# Editing a minibinder against a MaoC family dehydratase

Our target is a MaoC family dehydratase from Comamonadaceae.

Target sequence: MIEIDTLRDLRDYVGQSAGPTEWINVDRELIEGFGRATHDLNWYHFDHERAARELPGGKVIAHGLLLLALIPGLTPQLMRVRKHHSVLNYGFDRVRFTSVVPIDSRVRLLMKVKAARETSKGTLIERECIFELEGSERPALVCDWLALMLA

Starting binder: SAFGKFAKKLNKKERKALIKALRAQIKGLEAQIDKLDKQIIALREKAIDTDSDKDEEKYFAKIDAKFEIIFNLMDIKFAKQDQIQMAK

Folding the sequences together gives this model.
Amino acid sequence: MIEIDTLRDLRDYVGQSAGPTEWINVDRELIEGFGRATHDLNWYHFDHERAARELPGGKVIAHGLLLLALIPGLTPQLMRVRKHHSVLNYGFDRVRFTSVVPIDSRVRLLMKVKAARETSKGTLIERECIFELEGSERPALVCDWLALMLA
Amino acid sequence: SAFGKFAKKLNKKERKALIKALRAQIKGLEAQIDKLDKQIIALREKAIDTDSDKDEEKYFAKIDAKFEIIFNLMDIKFAKQDQIQMAK
Repeated sequence: MIEIDTLRDLRDYVGQSAGPTEWINVDRELIEGFGRATHDLNWYHFDHERAARELPGGKVIAHGLLLLALIPGLTPQLMRVRKHHSVLNYGFDRVRFTSVVPIDSRVRLLMKVKAARETSKGTLIERECIFELEGSERPALVCDWLALMLA
Repeated sequence: SAFGKFAKKLNKKERKALIKALRAQIKGLEAQIDKLDKQIIALREKAIDTDSDKDEEKYFAKIDAKFEIIFNLMDIKFAKQDQIQMAK
């Protein structure tokens, strides 16, 4: 857990890593809740009987975008800036969904601060994000997350 | 796979040496990616700071070219991670 007092202090943490989080079970409630919220009801996320017949591992799989969407909500476990007003997503760079994540797999998030700078619009922080997949050398997801933090 | 068959013929010491070599190669790829990342960060700062639309377009074009190289390096890295998985 990295605790940072102000947005101006963020630059002192460039190069530092945080994590991993605890293991997160990517369970049925997560997959189905995300699917319903995003209107992505494809059979390979919902149909357990068909997955048993037609998918290589015989299990429904998580949406890759579910993992991407978890990043901001997991971030307070890894690092926190005490004095800020709000955070806007500026973007994501080099996103790759690098492994299929079957239901009830466990994943965990690591972050590394790659850059932090003041701009006319706020403080832009860039963090490398990696979701590890339990039992796999290959991660579940890699990306860079660019957030604009407002004072 | 051909790599999988090759790896299964190795004894425990040989597998350990192979995995160590693959991890060293991955670290080399990560260093190349990190260098490109630093160049992209510098170009993004220029793109944010400039008032010229033409210069901004040039900076993003250079960023895009470097992302293409990074994606190719990442694919090679992932293939080596798959090889480690097979050799375990």

Every structure here is a prediction, and every outcome is inferred from those predictions rather than measured.

## Trial 1: R23E/I84V

R23E/I84V is predicted to be harmful, and the model finds no reliable pose. In the starting binder, Arg23 on helix 2 forms a salt bridge with the target's loop residue Glu137, and Ile84 on helix 3 rests against that same glutamate. Putting acid beside acid probably costs us, though the smaller valine may contribute.

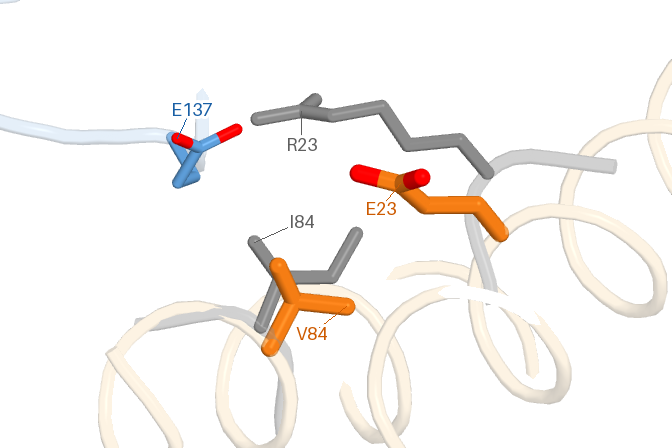
R23E/I84V near target Glu137, with old side chains gray, new ones orange and target residues blue. Dashes in these pictures mark polar contacts in a single prediction; the text counts only contacts that most of the models share.

## Trial 2: I41L

I41L is computed to be unfavorable, again without a trustworthy pose. The binder's Ile41, on helix 2, lies against target strand residues Lys114 and Ala115. Leucine is the same size but branches farther out, so shape seems to matter here.

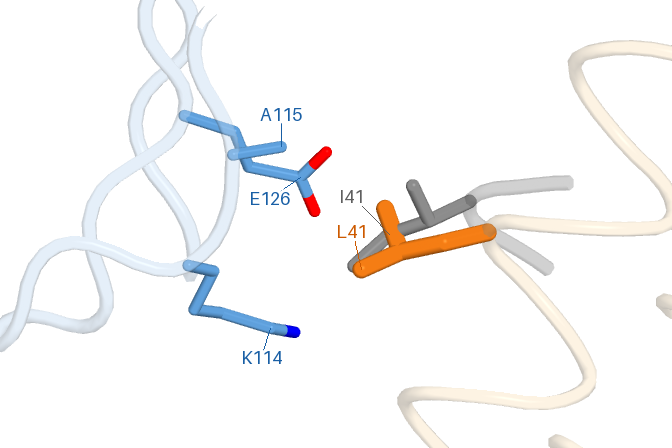
I41L beside target Lys114, Ala115 and Glu126.

## Trial 3: D37Q/R44M

With D37Q/R44M, the binder is far less likely to bind, by the model, and its placement becomes uncertain. On helix 2, Asp37 pairs with the target's Arg94 and Lys114, and Arg44 with its Asp93 and Glu126. Neutral replacements cannot make those salt bridges, a plausible cause, although we cannot divide the blame.

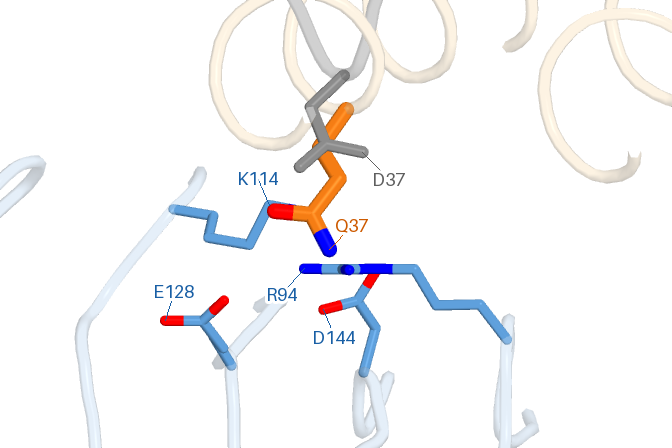
D37Q laid onto the earlier design's pose, with target Arg94, Lys114, Glu128 and Asp144.

## Trial 4: F67Y/Q85R

The predicted effect of F67Y/Q85R is strongly negative, with no dependable pose. On helix 3, Phe67 leans on target Asp93 and Arg94, while Gln85 hydrogen-bonds to the target backbone at Gly135 and Glu137. Either larger replacement might fit poorly.

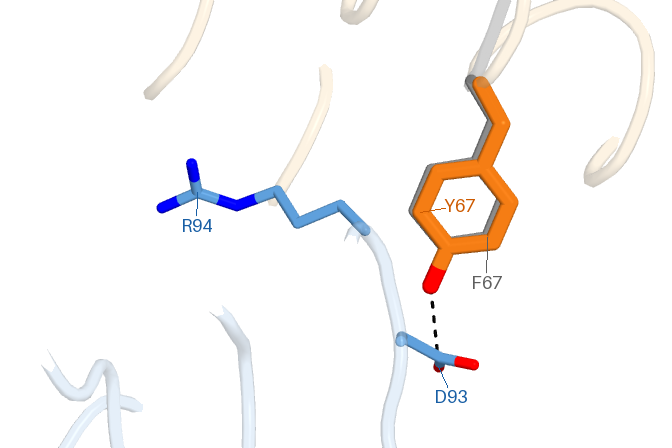
F67Y next to target Asp93 and Arg94.

## Trial 5: R44K

R44K is predicted to be helpful and gives us a new working design. Lysine keeps the salt bridges to target Asp93 and Glu126 but gives up contact with Leu146. Elsewhere, binder Asp34 now pairs with target Lys112, and binder Ile48 meets target Arg117. Perhaps the slimmer cation lets helix 2 settle better. That comes despite binder Asp37 nearing the target's Glu128, and binder Phe78 losing a backbone hydrogen bond to target Arg138.

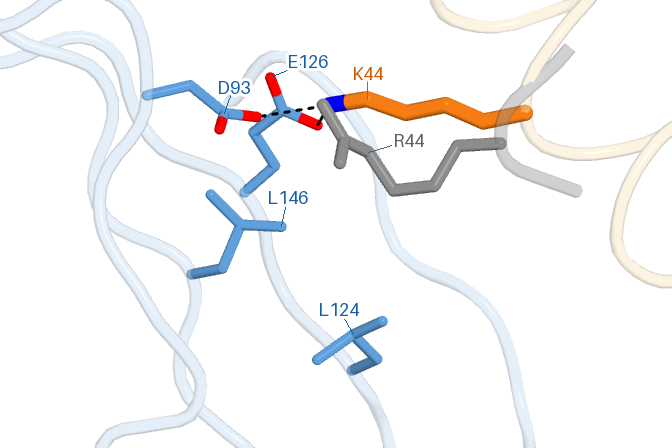
R44K among target Asp93, Leu124, Glu126 and Leu146.

## Trial 6: F67N/Q81L

F67N/Q81L is computed to be favorable, so we carry both edits forward. Asn67 gives up the ring's contact with target Asp93 but hydrogen-bonds to Arg94, a natural partner for an amide oxygen. Farther along helix 3, Leu81 stays against target Glu137 and leaves Arg138. The binder's Ile70 and Phe78 also reach target Arg94 and Val142, respectively. Either edit could be responsible.

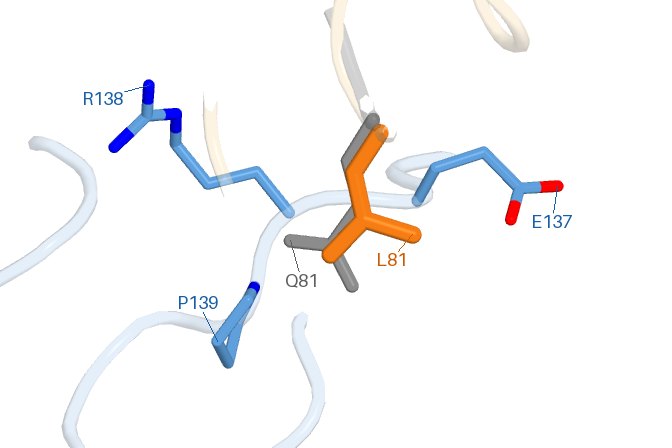
Q81L beside target Glu137, Arg138 and Pro139.

## Trial 7: I70V/F71Y

For I70V/F71Y the predicted effect is positive, and both join the working design. These helix 3 neighbors keep their partners: Val70 touches target Arg94, and Tyr71 lies against Arg94 and Arg96. Meanwhile, binder Asp75 gains a salt bridge to target Arg96, and binder Asp37 is no longer near the target's acidic Asp144. The benefit may come from these indirect improvements in charge pairing.

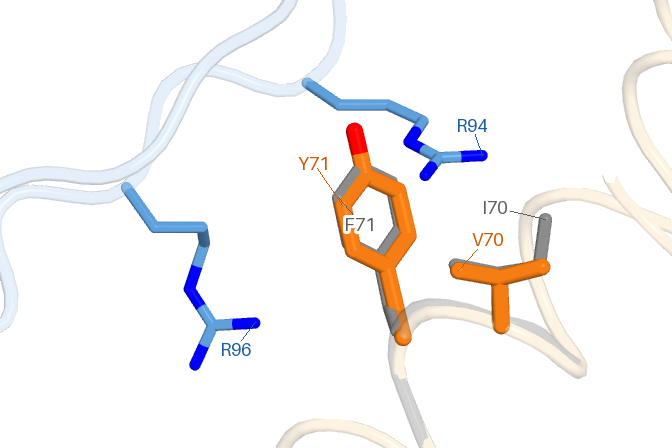
I70V/F71Y against target Arg94 and Arg96.

## Trial 8: R23Q/D82E

R23Q/D82E is predicted to be very harmful. Gln23 loses hold of target Glu137, and the binder's Lys88 stops leaning on that residue. On helix 3, Asp82 had a salt bridge with target Arg138, which the longer Glu82 only grazes. Both pairings with this loop are gone, which likely explains the drop.

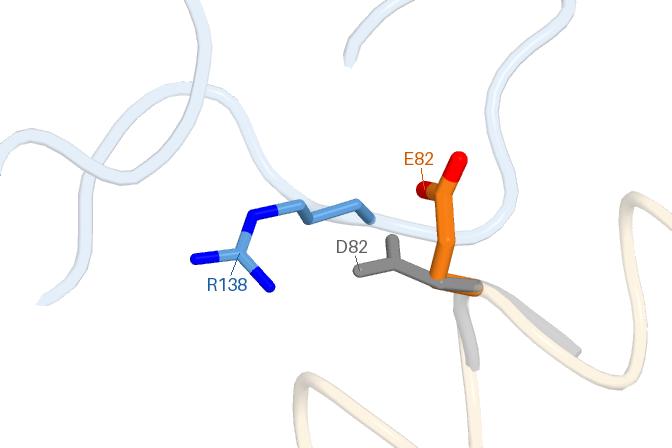
D82E near target Arg138.

## Trial 9: D37G/M74L

D37G/M74L is computed to be highly unfavorable, and no convincing pose emerges. Glycine removes the carboxylate serving target Arg94 and Lys114, and tends to destabilize helices. Met74, on helix 3, only brushes target Arg94 and Arg96, so glycine is the likelier culprit, though it is not tested alone.

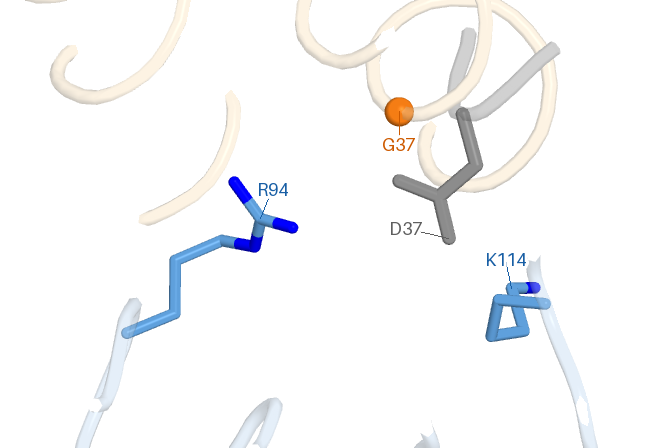
D37G beside target Arg94 and Lys114.

## Trial 10: F78W/Q85F

F78W/Q85F leaves the binder much less likely to bind, by the model. Phe78, on helix 3, sits against target Thr98, Arg138 and Pro139. Tryptophan reaches Arg96 and Val142 but loses Pro139. Phe85 cannot make glutamine's hydrogen bonds to the target backbone and hardly reaches Gly135. Added bulk seems a poor substitute for those specific interactions.

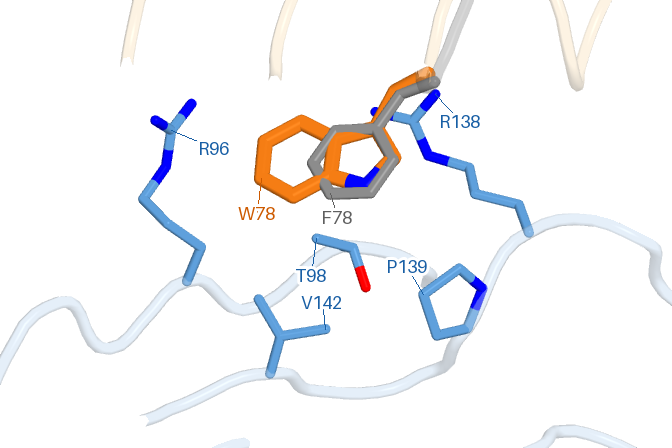
F78W among target Arg96, Thr98, Arg138, Pro139 and Val142.

## Trial 11: D34S/D49S

D34S/D49S is predicted to be harmless but brings no gain, so the working design stands. Ser34 drops the salt bridge with target Lys112. Asp49, also on helix 2, has already lost its starting link to target Arg117, and serine adds none. Apparently some salt bridges are dispensable.

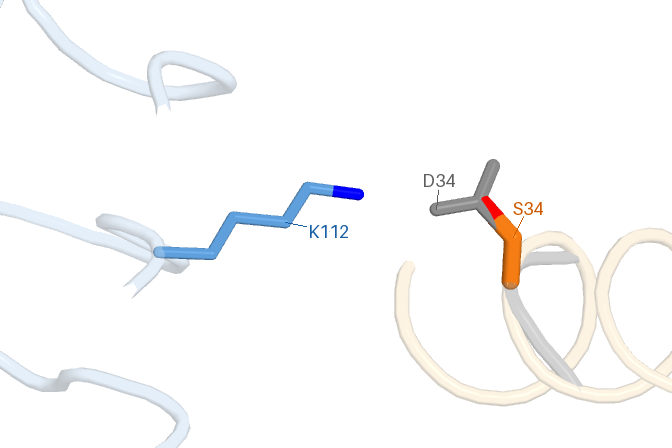
D34S near target Lys112.

## Trial 12: E45K/D82E

The predicted effect of E45K/D82E is negative. Position 45, on helix 2, only skims target Arg117 with either side chain, though lysine brings a like charge. Glu82 touches target Arg138 without making aspartate's salt bridge. We have now seen that pairing fail twice with glutamate, suggesting that length matters.

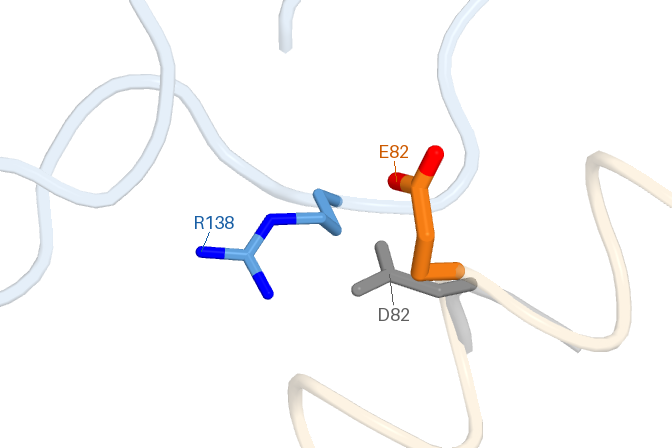
D82E alongside target Arg138.

## Trial 13: R23Y/N67Q

R23Y/N67Q is computed to be strongly unfavorable. Tyr23 offers target Glu137 a hydrogen bond in place of a salt bridge, while Gln67 preserves the hydrogen bond to target Arg94. The binder's Val70 and Lys88 also lose packing. The missing charge at 23 is a reasonable suspect, but glutamine's extra length could contribute.

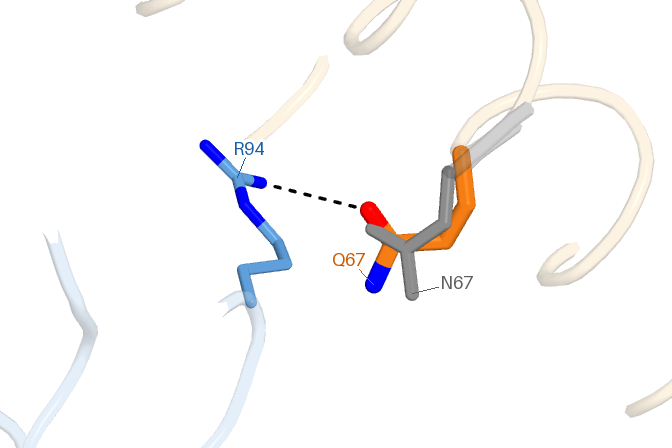
N67Q next to target Arg94.

## Trial 14: Q85M

Q85M alone is predicted to be harmful. Methionine rests on target Ser136 and Glu137 but cannot reproduce the hydrogen bonds to the backbone of Gly135 and Glu137. This is our cleanest evidence that the loop prefers an amide here. The backbone bond from binder Phe78 to target Arg138 returns, as in several other unfavorable trials, without making up the loss.

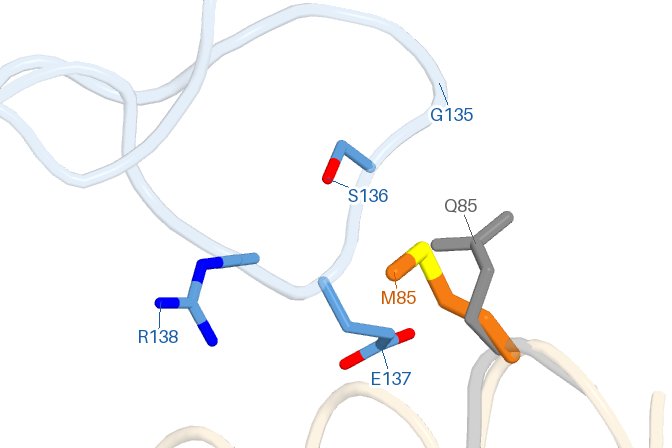
Q85M by target Gly135, Ser136, Glu137 and Arg138.

## Trial 15: F60K/M74Q

With F60K/M74Q, the binder is more likely to bind, by the model, and we keep both edits. Gln74 turns methionine's glancing contact into a hydrogen bond with target Arg96, which may explain the gain. Position 60, also on helix 3, makes no lasting target contact either way, but an indirect effect remains possible.

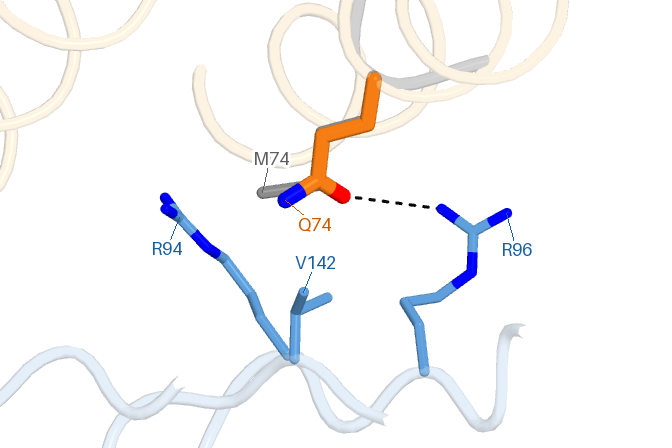
M74Q near target Arg94, Arg96 and Val142.

## Trial 16: D37E/F78H

D37E/F78H has a large negative predicted effect. Glu37 retains the salt bridges to target Arg94 and Lys114. The smaller, more polar His78 keeps target Thr98 and Arg138 but loses Pro139, as tryptophan did. Binder Gln74 also loses its bond to target Arg96. Phenylalanine may fit this patch better, though both edits could matter.

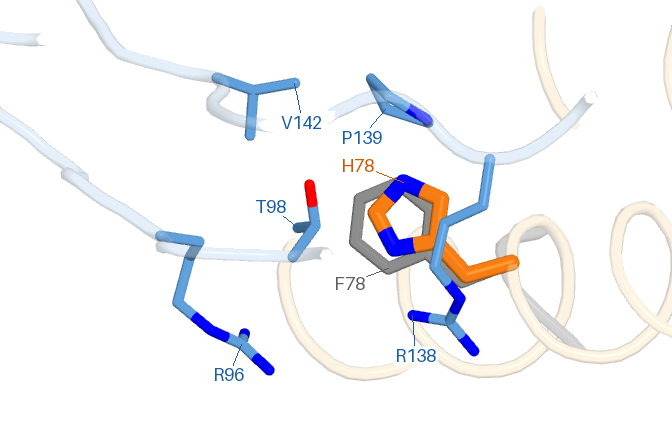
F78H among target Arg96, Thr98, Arg138, Pro139 and Val142.

## Trial 17: R23W/K44R

R23W/K44R is predicted to be severely harmful. Trp23 scarcely meets target Glu137, so that salt bridge disappears again. Arg44 keeps target Asp93 and Glu126 and regains Leu146, but the contacts of binder Asp34 and Ile48 that arrived with lysine vanish, as does the Gln74 hydrogen bond. Both edits probably cost something.

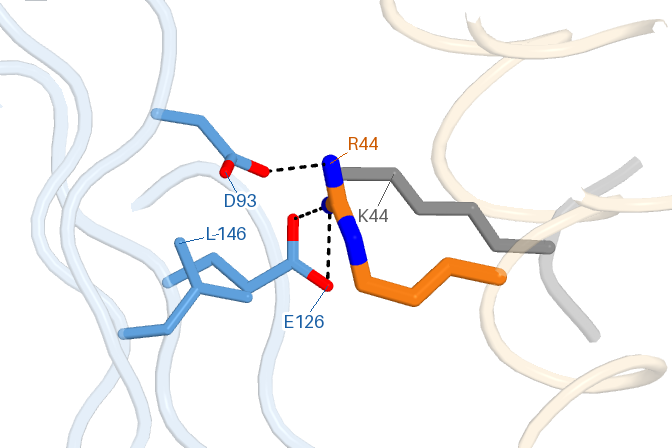
K44R with target Asp93, Glu126 and Leu146.

## Trial 18: D37E

D37E by itself is computed to be unfavorable. Glutamate still pairs with target Arg94 and Lys114, but it approaches the target's Glu128 and Asp144, and binder Val70 slips off Arg94. The longer acid may invite repulsion or disturb nearby packing. The penalty is milder than for D37E/F78H, suggesting that histidine adds its own.

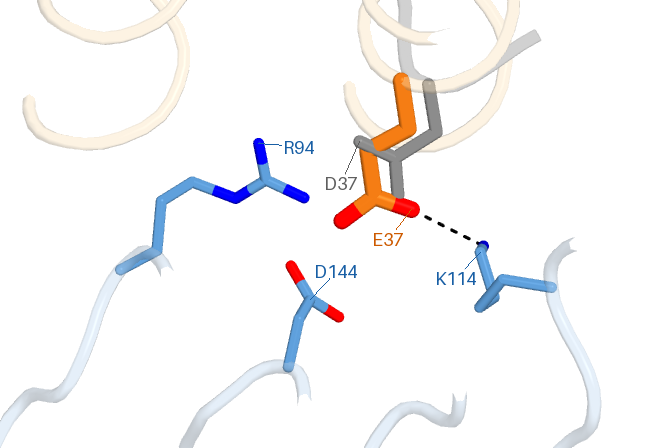
D37E near target Arg94, Lys114 and Asp144.

## The final design

The best design overall carries R44K/F60K/F67N/I70V/F71Y/M74Q/Q81L. It is far more likely to bind, by the model, than our starting binder, and its interface is predicted with confidence.

Final binder: SAFGKFAKKLNKKERKALIKALRAQIKGLEAQIDKLDKQIIALKEKAIDTDSDKDEEKYKAKIDAKNEIVYNLQDIKFAKLDQIQMAK

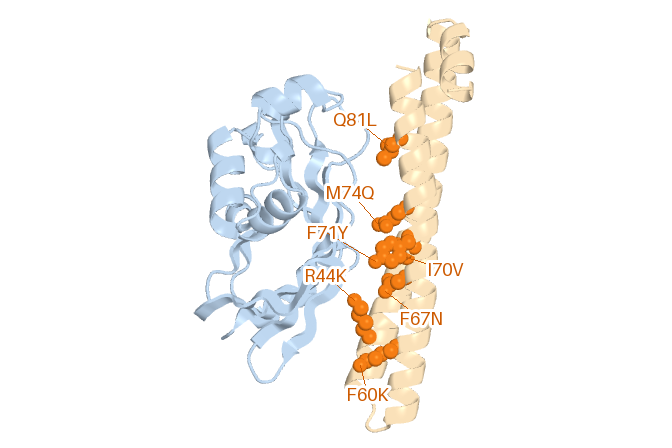
The final complex, with the target pale blue, the binder pale orange and side chains that differ from the start as orange spheres.

## What this target wants

On the binder's helix 2, the predictions favor a short acid, Asp37, for target Arg94 and Lys114, and a slim cation, Lys44, for target Asp93 and Glu126. Between them, they prefer branched Ile41 against target Lys114 and Ala115. Binder positions 34 and 49 appear forgiving.

Facing target Arg94 and Arg96, they favor hydrogen-bonding amides at binder positions 67 and 74, with Val70 and Tyr71 for packing and Asp75 for charge. Remember that the edits here arrived in pairs, so individual credit is uncertain.

At the target loop from Gly135 to Pro139, they favor binder Arg23 opposite Glu137, Asp82 opposite Arg138, Phe78 against Pro139, and the amide of Gln85 on the backbone. The binder's Leu81, Ile84 and Lys88 complete the contact around Glu137.

The predictions argue against removing the charges at binder positions 23, 37 and 44, lengthening the acids at 37 and 82, changing the ring at 78, or trading Gln85 for a hydrophobic side chain. Much of that evidence comes from paired edits, but I41L and D37E each show that even a conservative swap can lower predicted binding.